# A nanobody against a Hyphomonas PIN domain protein

The target is a PIN domain-containing protein from Hyphomonas, possibly one domain of a longer chain. The site is mostly helical, with adjoining loops, and mixes nonpolar side chains with charged ones.

Target sequence: MSIVLDIDVVVDGCRPDGGASYELMVRIASGKLKTYCSPELHADYGVALQGAVQRREVRLSSAKASQLLDSFSHFVTSVDIEMAHIAEIIAEAPDLVNVIATARSGKAEMIVTNRPDEVKAVLKSRTIKIVRPEDMI

Starting nanobody: QVQLVESGGGLVQAGGTLKLSCAASGSIFGIIAMAWYRQAPGKQRELVASITSEDLTYYADSVKGRFTISKDNAENTLYLRMNSLKPEDTAVYYCKAVKGYYSDKADYWGQGTQVTVSS

Here is the predicted structure of the unmutated complex.
């Protein structure tokens, strides 16, 4: 099965007390889950994680957070985003644009998110399942 | 806090061109997308075009091929170039910025600039 992680799952997954999101990140690092990313989505993860570090929601230094995301890129498969897959979602949910575009362009089976209702409202797909991290562990 | 100030509106003949500007100031780090909306009298506000921080763009069907959204990161300014203007483009045009992700996501709006297209 192939997945894309919403930004919230990655940020929570960088916390040891992040629950299912943390456990999911550990499974990905062990090579157990085919996970897609894109350069654009990786950049979104970086901005969101650095913001969480600055707000002290994640107990990492800025340098350690960057190292963590750089190492994460070694465990995922990079996908090139196609413009046709994102046009309709830019306006309504710009913070989900790259999550959804990566999932569609990579033909991922699932998006893993802590906000499934928001993703469902924007994605409007019958082929990509939207699941919580708890459903993956 | 983000402040958005629109300018460049006015009266123009049908077929004409205008370029709208939206200057962003304040706490602008972390803006992930900007957009133009418009509202005609008696109608709901509608999206015209949007652009992400990575230059991905969206256009409403009614303006595709006529309008171009762009930004200048050095000047923190959003633009809308409007060509082949029609009377139905008459509206107040509003700039919007989206800052942050998920729980920190916030929307900011400008005060609007009037565009009037005469027959």
């Amino acid at each position: 099965m192939s997945i894309v992680l919403d930004i919230d799952v990655v940020v929570d997954g960088c916390r040891p007390d992040g629950g299912a999101s943390y456990e999911l990140m550990v499974r990905i690092a062990s090579g157990k889950l085919k996970t897609y990313c894109s350069p654009e989505l990786h950049a979104d993860y970086g901005v969101a994680l650095q913001g969480a570090v600055q707000r002290r929601e994640v107990r990492l230094s800025s340098a350690k957070a960057s190292q963590l995301l750089d190492s994460f890129s070694h465990f995922v498969t990079s996908v090139d985003i196609e413009m046709a897959h994102i046009a309709e979602i830019i306006a309504e949910a710009p913070d989900l644009v790259n999550v959804i575009a990566t999932a569609r362009s990579g033909k991922a089976e699932m998006i893993v998110t802590n906000r499934p209702d928001e993703v469902k409202a924007v994605l409007k797909s019958r082929t990509i399942k939207i699941v919580r991290p708890e459903d993956m562990i | 806090q983000v402040q958005l100030v629109e300018s460049g509106g006015g009266l123009v003949q049908a077929g004409g061109t205008l370029k709208l500007s939206c200057a962003a100031s304040g706490s602008i780090f972390g803006i992930i997308a900007m957009a133009w909306y418009r509202q005609a009298p008696g109608k709901q506000r509608e999206l015209v075009a949007s652009i992400t921080s990575e230059d991905l763009t969206y256009y409403a069907d009614s303006v595709k091929g006529r309008f171009t959204i762009s930004k200048d990161n050095a000047e923190n300014t959003l633009y809308l170039r409007m060509n082949s203007l029609k009377p139905e483009d008459t509206a107040v045009y509003y700039c919007k910025a989206v800052k942050g992700y998920y729980s920190d996501k916030a929307d900011y709006w400008g005060q609007g600039t009037q565009v009037t297209v005469s027959s």

All structures and binding outcomes here come from computation, and none has been measured. Residues are numbered sequentially along each chain, without an antibody numbering scheme. Each design makes replacements in the template, the best binder so far.

## Tyr102→Phe

What happens when CDR3 position 102 loses its hydroxyl?

Prediction: Affinity is expected to stay about the same, so the template keeps tyrosine. Both rings rest against the target's Asp8, and both residues make a backbone hydrogen bond to its Asp95. Phenylalanine also reaches the target's Ile7, Val11 and Arg115 without evident benefit. The hydroxyl seems dispensable.

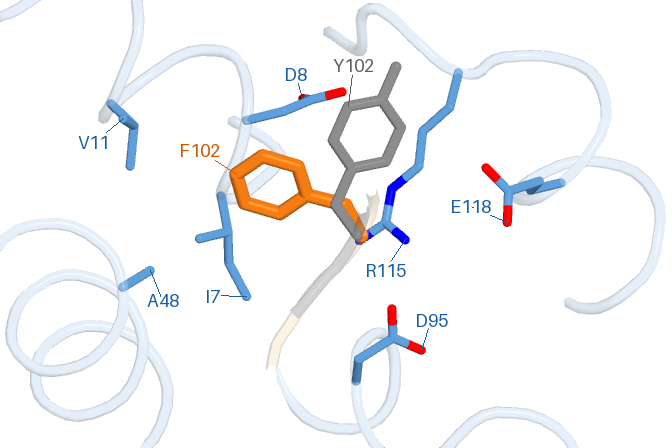
Tyr102→Phe, with the old side chain gray, the new one orange and target residues, including Asp8, Asp95 and Arg115, blue. Only one of the repeated predictions is pictured each time, with dashes for its possible hydrogen bonds; the text follows the consensus of the predictions, so the two can differ.

## Thr57→Ser

How does serine fare at this CDR2 position?

Prediction: Little change in affinity is expected, and the template stands. Threonine grazes the target's Met83 and Ile90, while serine, a methyl group smaller, grazes only Ile90. Neither contributes much direct contact.

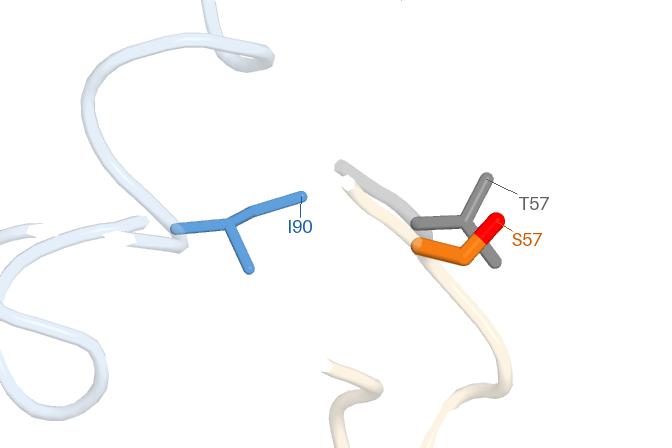
Thr57→Ser beside the target's Ile90.

## Tyr58→Gln and Tyr102→Trp

What follows from changing a tyrosine in both CDR2 and CDR3?

Prediction: The pair is expected to reduce affinity sharply and is dropped. In the template, Tyr58 lies against the target's Ala87, Glu88 and Ala91, and Tyr102 meets its Asp8 and Asp95. The variant cannot be placed reliably on the target. Losing one ring or enlarging the other could be responsible.

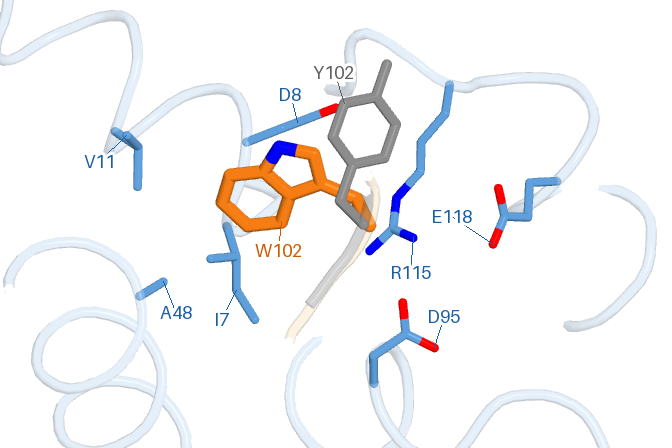
Tyr102→Trp with nearby target residues, including Asp8, Asp95 and Arg115.

## Met34→Leu and Tyr58→Asp

What do leucine in CDR1 and aspartate in CDR2 do together?

Prediction: They are expected to enhance affinity, and both enter the template. Neither residue at 34 touches the target consistently. Asp58 trades the tyrosine's contacts for hydrogen bonds to the target's backbone at Ile86 and Ala87, near the start of a helix, where exposed amide groups often suit a carboxylate.

The binder's Ala33 and Ala35 gain contacts with the target's Ile90 and Ala91, respectively. Its Tyr37 gains a hydrogen bond to the target's Glu92, while its Tyr101 loses one to Asp44. Closer seating on the helix may explain the gain, though neither replacement is tested alone.

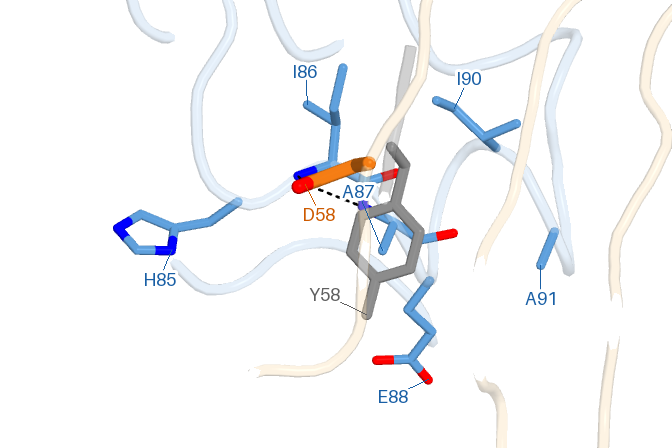
Tyr58→Asp beside the target's His85, Ile86 and Ala87.

## Ser103→Gly and Lys105→Arg

How does the binder respond to these two CDR3 replacements?

Prediction: Enhanced affinity is expected, and both are carried forward. Position 103 has no lasting target contact before or after. Arg105 keeps lysine's salt bridges to the target's Asp95 and Glu118, remains near its like-charged Arg115, and now leans on Ala93 instead of Asp95. A few binder contacts elsewhere disappear. Arginine's broad charged group may suit the two acids, or glycine may ease the loop's shape.

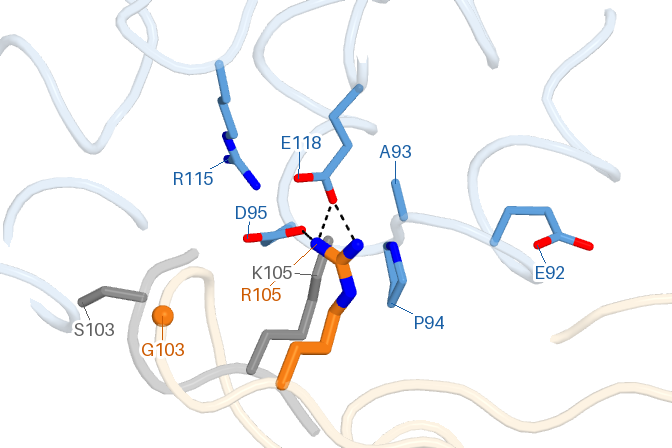
Lys105→Arg and Ser103→Gly near the target's Ala93, Asp95 and Glu118.

## Ile32→Asn and Asp58→Tyr

What if CDR1 takes an asparagine while position 58 returns to tyrosine?

Prediction: This design is expected to reduce affinity and is set aside. Asn32 contacts the target's Ile90, whereas isoleucine met Pro94. Tyr58 rests on the target's Ala87 and Glu88 without aspartate's backbone hydrogen bonds, and the binder's Ala33 and Ala35 each lose a contact. This fits a useful role for Asp58, although Asn32 may share the blame.

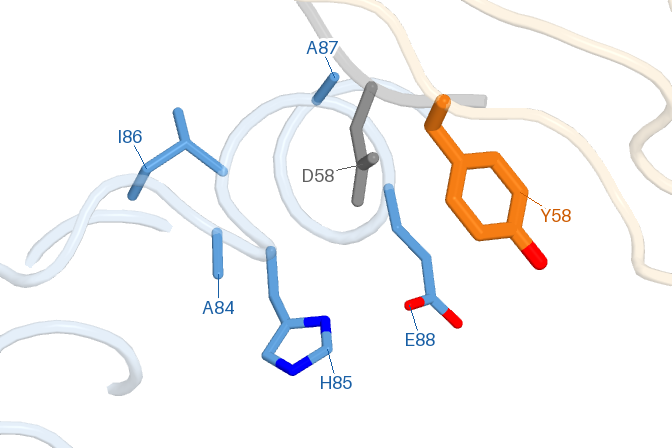
Asp58→Tyr beside the target's Ile86, Ala87 and Glu88.

## Thr57→Leu and Val98→Gln

What comes of leucine in CDR2 combined with glutamine in CDR3?

Prediction: A large reduction in affinity is expected, so neither is kept. The template's Thr57 only brushes the target's Ile90, while Val98 sits against its Pro94. No dependable bound structure emerges for the variant. A longer, polar glutamine may fit the proline poorly, but leucine's effect cannot be separated.

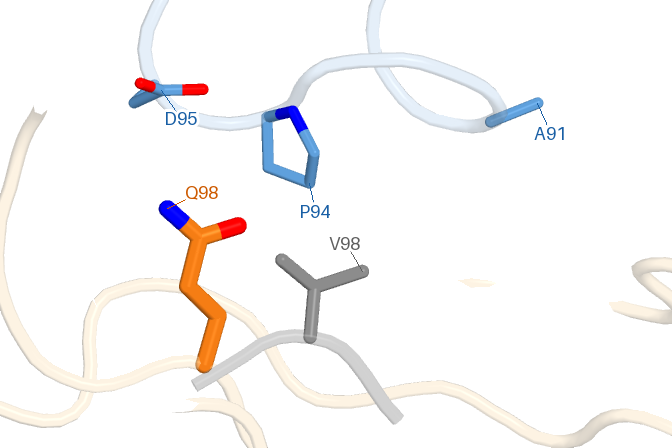
Val98→Gln near the target's Ala91, Pro94 and Asp95.

## Ala35→Val and Arg105→Tyr

How do valine in CDR1 and tyrosine in CDR3 perform?

Prediction: Together they are expected to reduce affinity, leaving the template unchanged. Val35 still touches the target's Ala91, but the binder's Tyr37 and Ser50 no longer do. Tyr105 lies along the target's Ala93, Pro94 and Asp95 and hydrogen-bonds to Asp95, but forfeits both salt bridges. Lost charge pairing and extra bulk at 35 are both plausible causes.

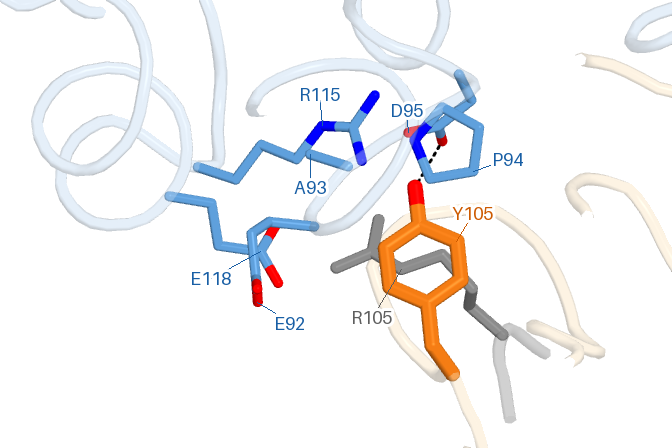
Arg105→Tyr near the target's Pro94, Asp95 and Glu118.

## Thr57→Ser

What does this CDR2 replacement do in the current template?

Prediction: This time it is expected to enhance affinity, and it is adopted. Serine, like threonine, just skims the target's Ile90, and the binder's Tyr101 loses contact with the target's Val47. These contacts do not explain the gain. The earlier neutral result suggests that the effect depends on the surrounding sequence.

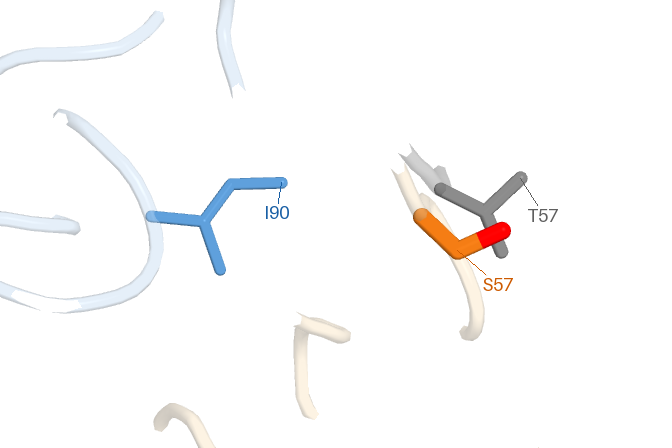
Thr57→Ser in the later template, beside the target's Ile90.

## Ala33→Val and Ile51→Met

What is the effect of this CDR1 and CDR2 pairing?

Prediction: Affinity is expected to fall steeply, and the pair is discarded. Val33 keeps alanine's contacts with the target's Ile90 and Pro94, and position 51 stays at the fringe of Ile90. The binder gains contacts with the target's Glu40 and Asp44, but its Ala35 and Tyr37 lose Ala91 and its Leu47 loses Glu88. Either replacement may be shifting it off the helix.

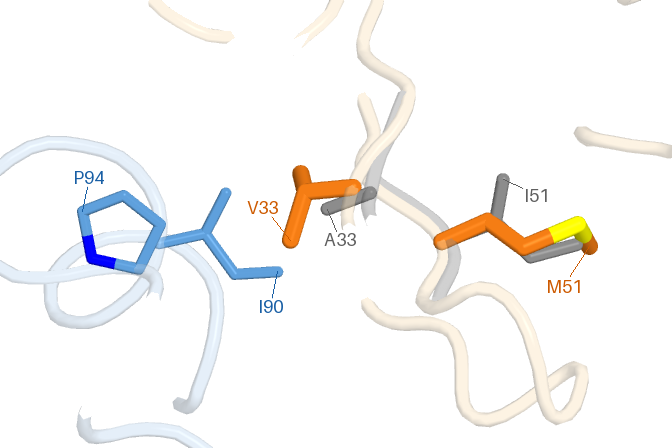
Ala33→Val and Ile51→Met near the target's Ile90 and Pro94, with the old binder laid onto the new pose.

## Ile32→Asp

What does an acidic side chain do at this CDR1 position?

Prediction: The replacement is expected to enhance affinity and joins the template. Aspartate touches the target's Pro94 as isoleucine did. No new interaction accounts for the improvement.

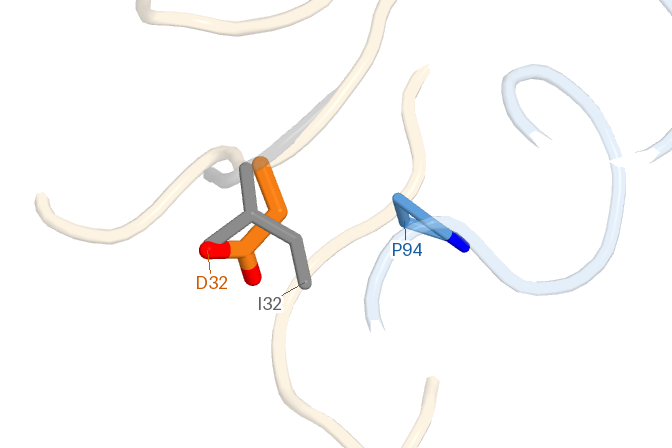
Ile32→Asp beside the target's Pro94.

## Asp32→Arg

And if that charge is reversed?

Prediction: Expected affinity is essentially unchanged, so aspartate stays. Arginine also meets the target's Pro94, while the binder's Tyr101 loses contact with Asp95. Since opposite charges fare alike, the earlier gain probably does not depend on a particular charge pairing.

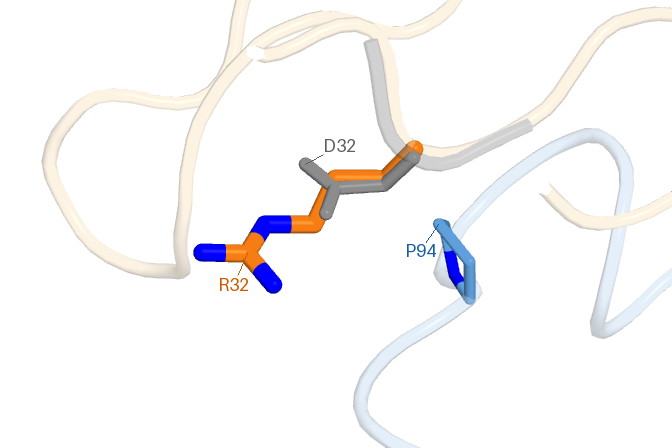
Asp32→Arg beside the target's Pro94.

## Tyr102→Gly and Gly103→Phe

What happens when an aromatic ring moves one place along CDR3?

Prediction: The move is expected to reduce affinity and is not retained. Gly102 loses tyrosine's contacts with the target's Asp8 and Arg115 and the backbone hydrogen bond to Asp95. Phe103, like glycine before it, hardly reaches the target's Glu118. The binder's Arg105 gains a hydrogen bond to the target's Glu92 backbone, but the ring appears more useful at 102.

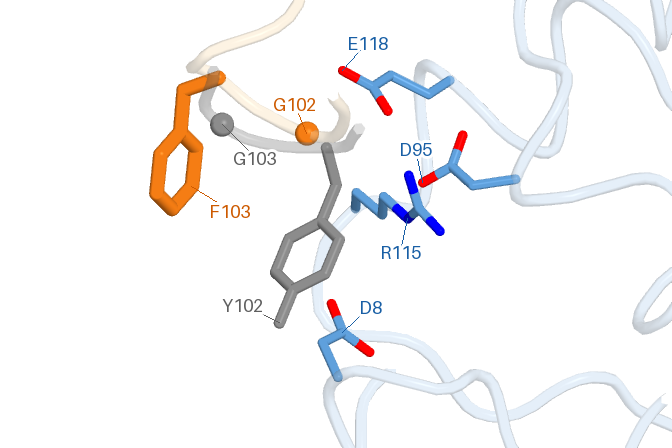
Tyr102→Gly and Gly103→Phe near the target's Asp8, Asp95, Arg115 and Glu118.

## Thr52→Tyr

How does an aromatic side chain fare here in CDR2?

Prediction: Reduced affinity is expected, so threonine remains. Tyrosine keeps the contact with the target's Ile90 and adds Pro94, while the binder's Tyr101 gains the target's Ala48. The added contacts do not explain the loss, though the ring may crowd this surface.

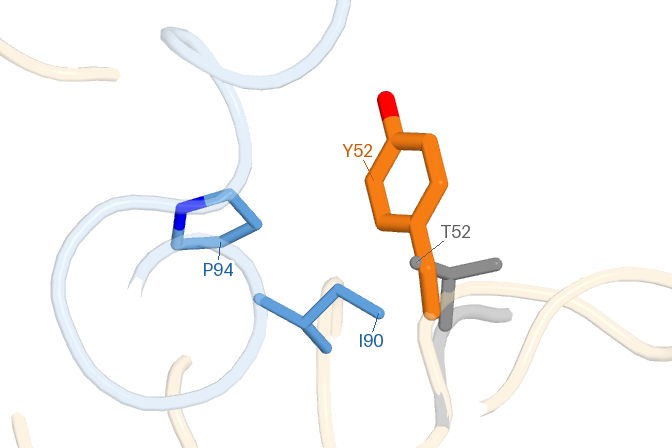
Thr52→Tyr beside the target's Ile90 and Pro94.

## Ser50→Lys

What does lysine do at this CDR2 position?

Prediction: It is expected to reduce affinity greatly and is rejected. Ser50 hydrogen-bonds to the target's Ala87 backbone and nestles against Ile90 and Ala91. With lysine, the binder's placement becomes uncertain. A long, charged side chain probably cannot fit this close, largely nonpolar contact.

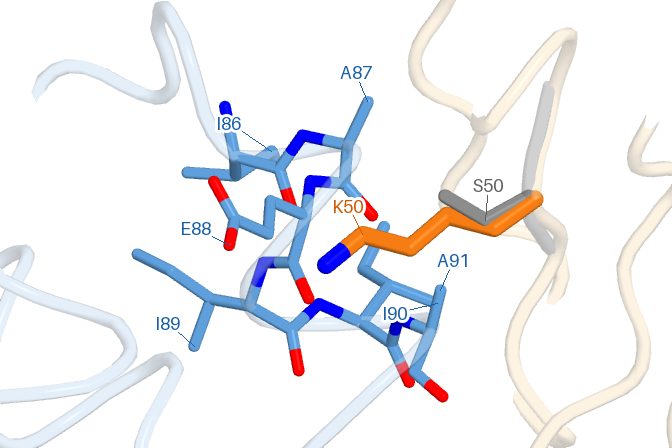
Ser50→Lys near the target's Ala87, Ile90 and Ala91, with the variant laid onto the earlier design's pose.

## The final design

The best design carries Ile32→Asp, Met34→Leu, Thr57→Ser, Tyr58→Asp, Ser103→Gly and Lys105→Arg. It is expected to have much higher affinity than the starting nanobody, and its interface is predicted with confidence.

Final sequence: QVQLVESGGGLVQAGGTLKLSCAASGSIFGIDALAWYRQAPGKQRELVASITSEDLSDYADSVKGRFTISKDNAENTLYLRMNSLKPEDTAVYYCKAVKGYYGDRADYWGQGTQVTVSS

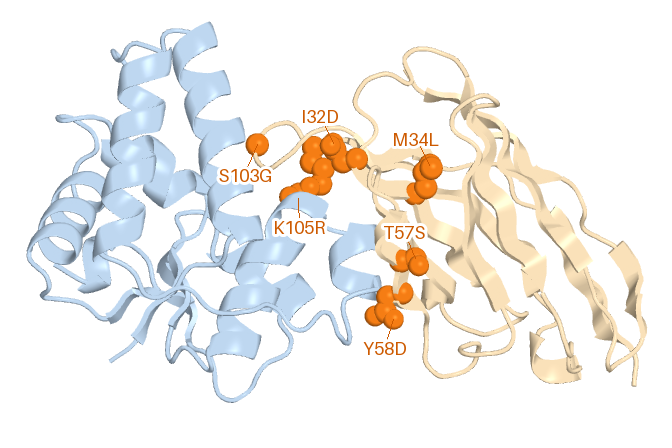
The final complex, with the target pale blue, the binder pale orange and side chains that differ from the start as orange spheres.

## What this target wants from a binder

The predictions favor compact side chains against the target's Ala87, Ile90, Ala91 and Pro94, supplied by the binder's Ala33, Ala35, Ser50, Thr52 and Val98. The binder's Leu47 covers the same helix, and its Tyr37 and Lys96 engage the target's Glu92, though these three are never varied.

On one flank, the favored designs have Asp58 hydrogen-bonding to the target's backbone from His85 to Ala87. On the other, they have tyrosine or phenylalanine at 102 against the target's Asp8, and a positive residue at 105 bridging its Asp95 and Glu118. Binder position 32 accepts either charge, and serine is favored at 57 in the later template.

The predictions argue most directly against lysine at binder position 50 and tyrosine at 52. Enlarging 33, 35 or 98, or removing the ring at 102 or the charge at 105, also looks unfavorable, but that evidence comes only from paired replacements.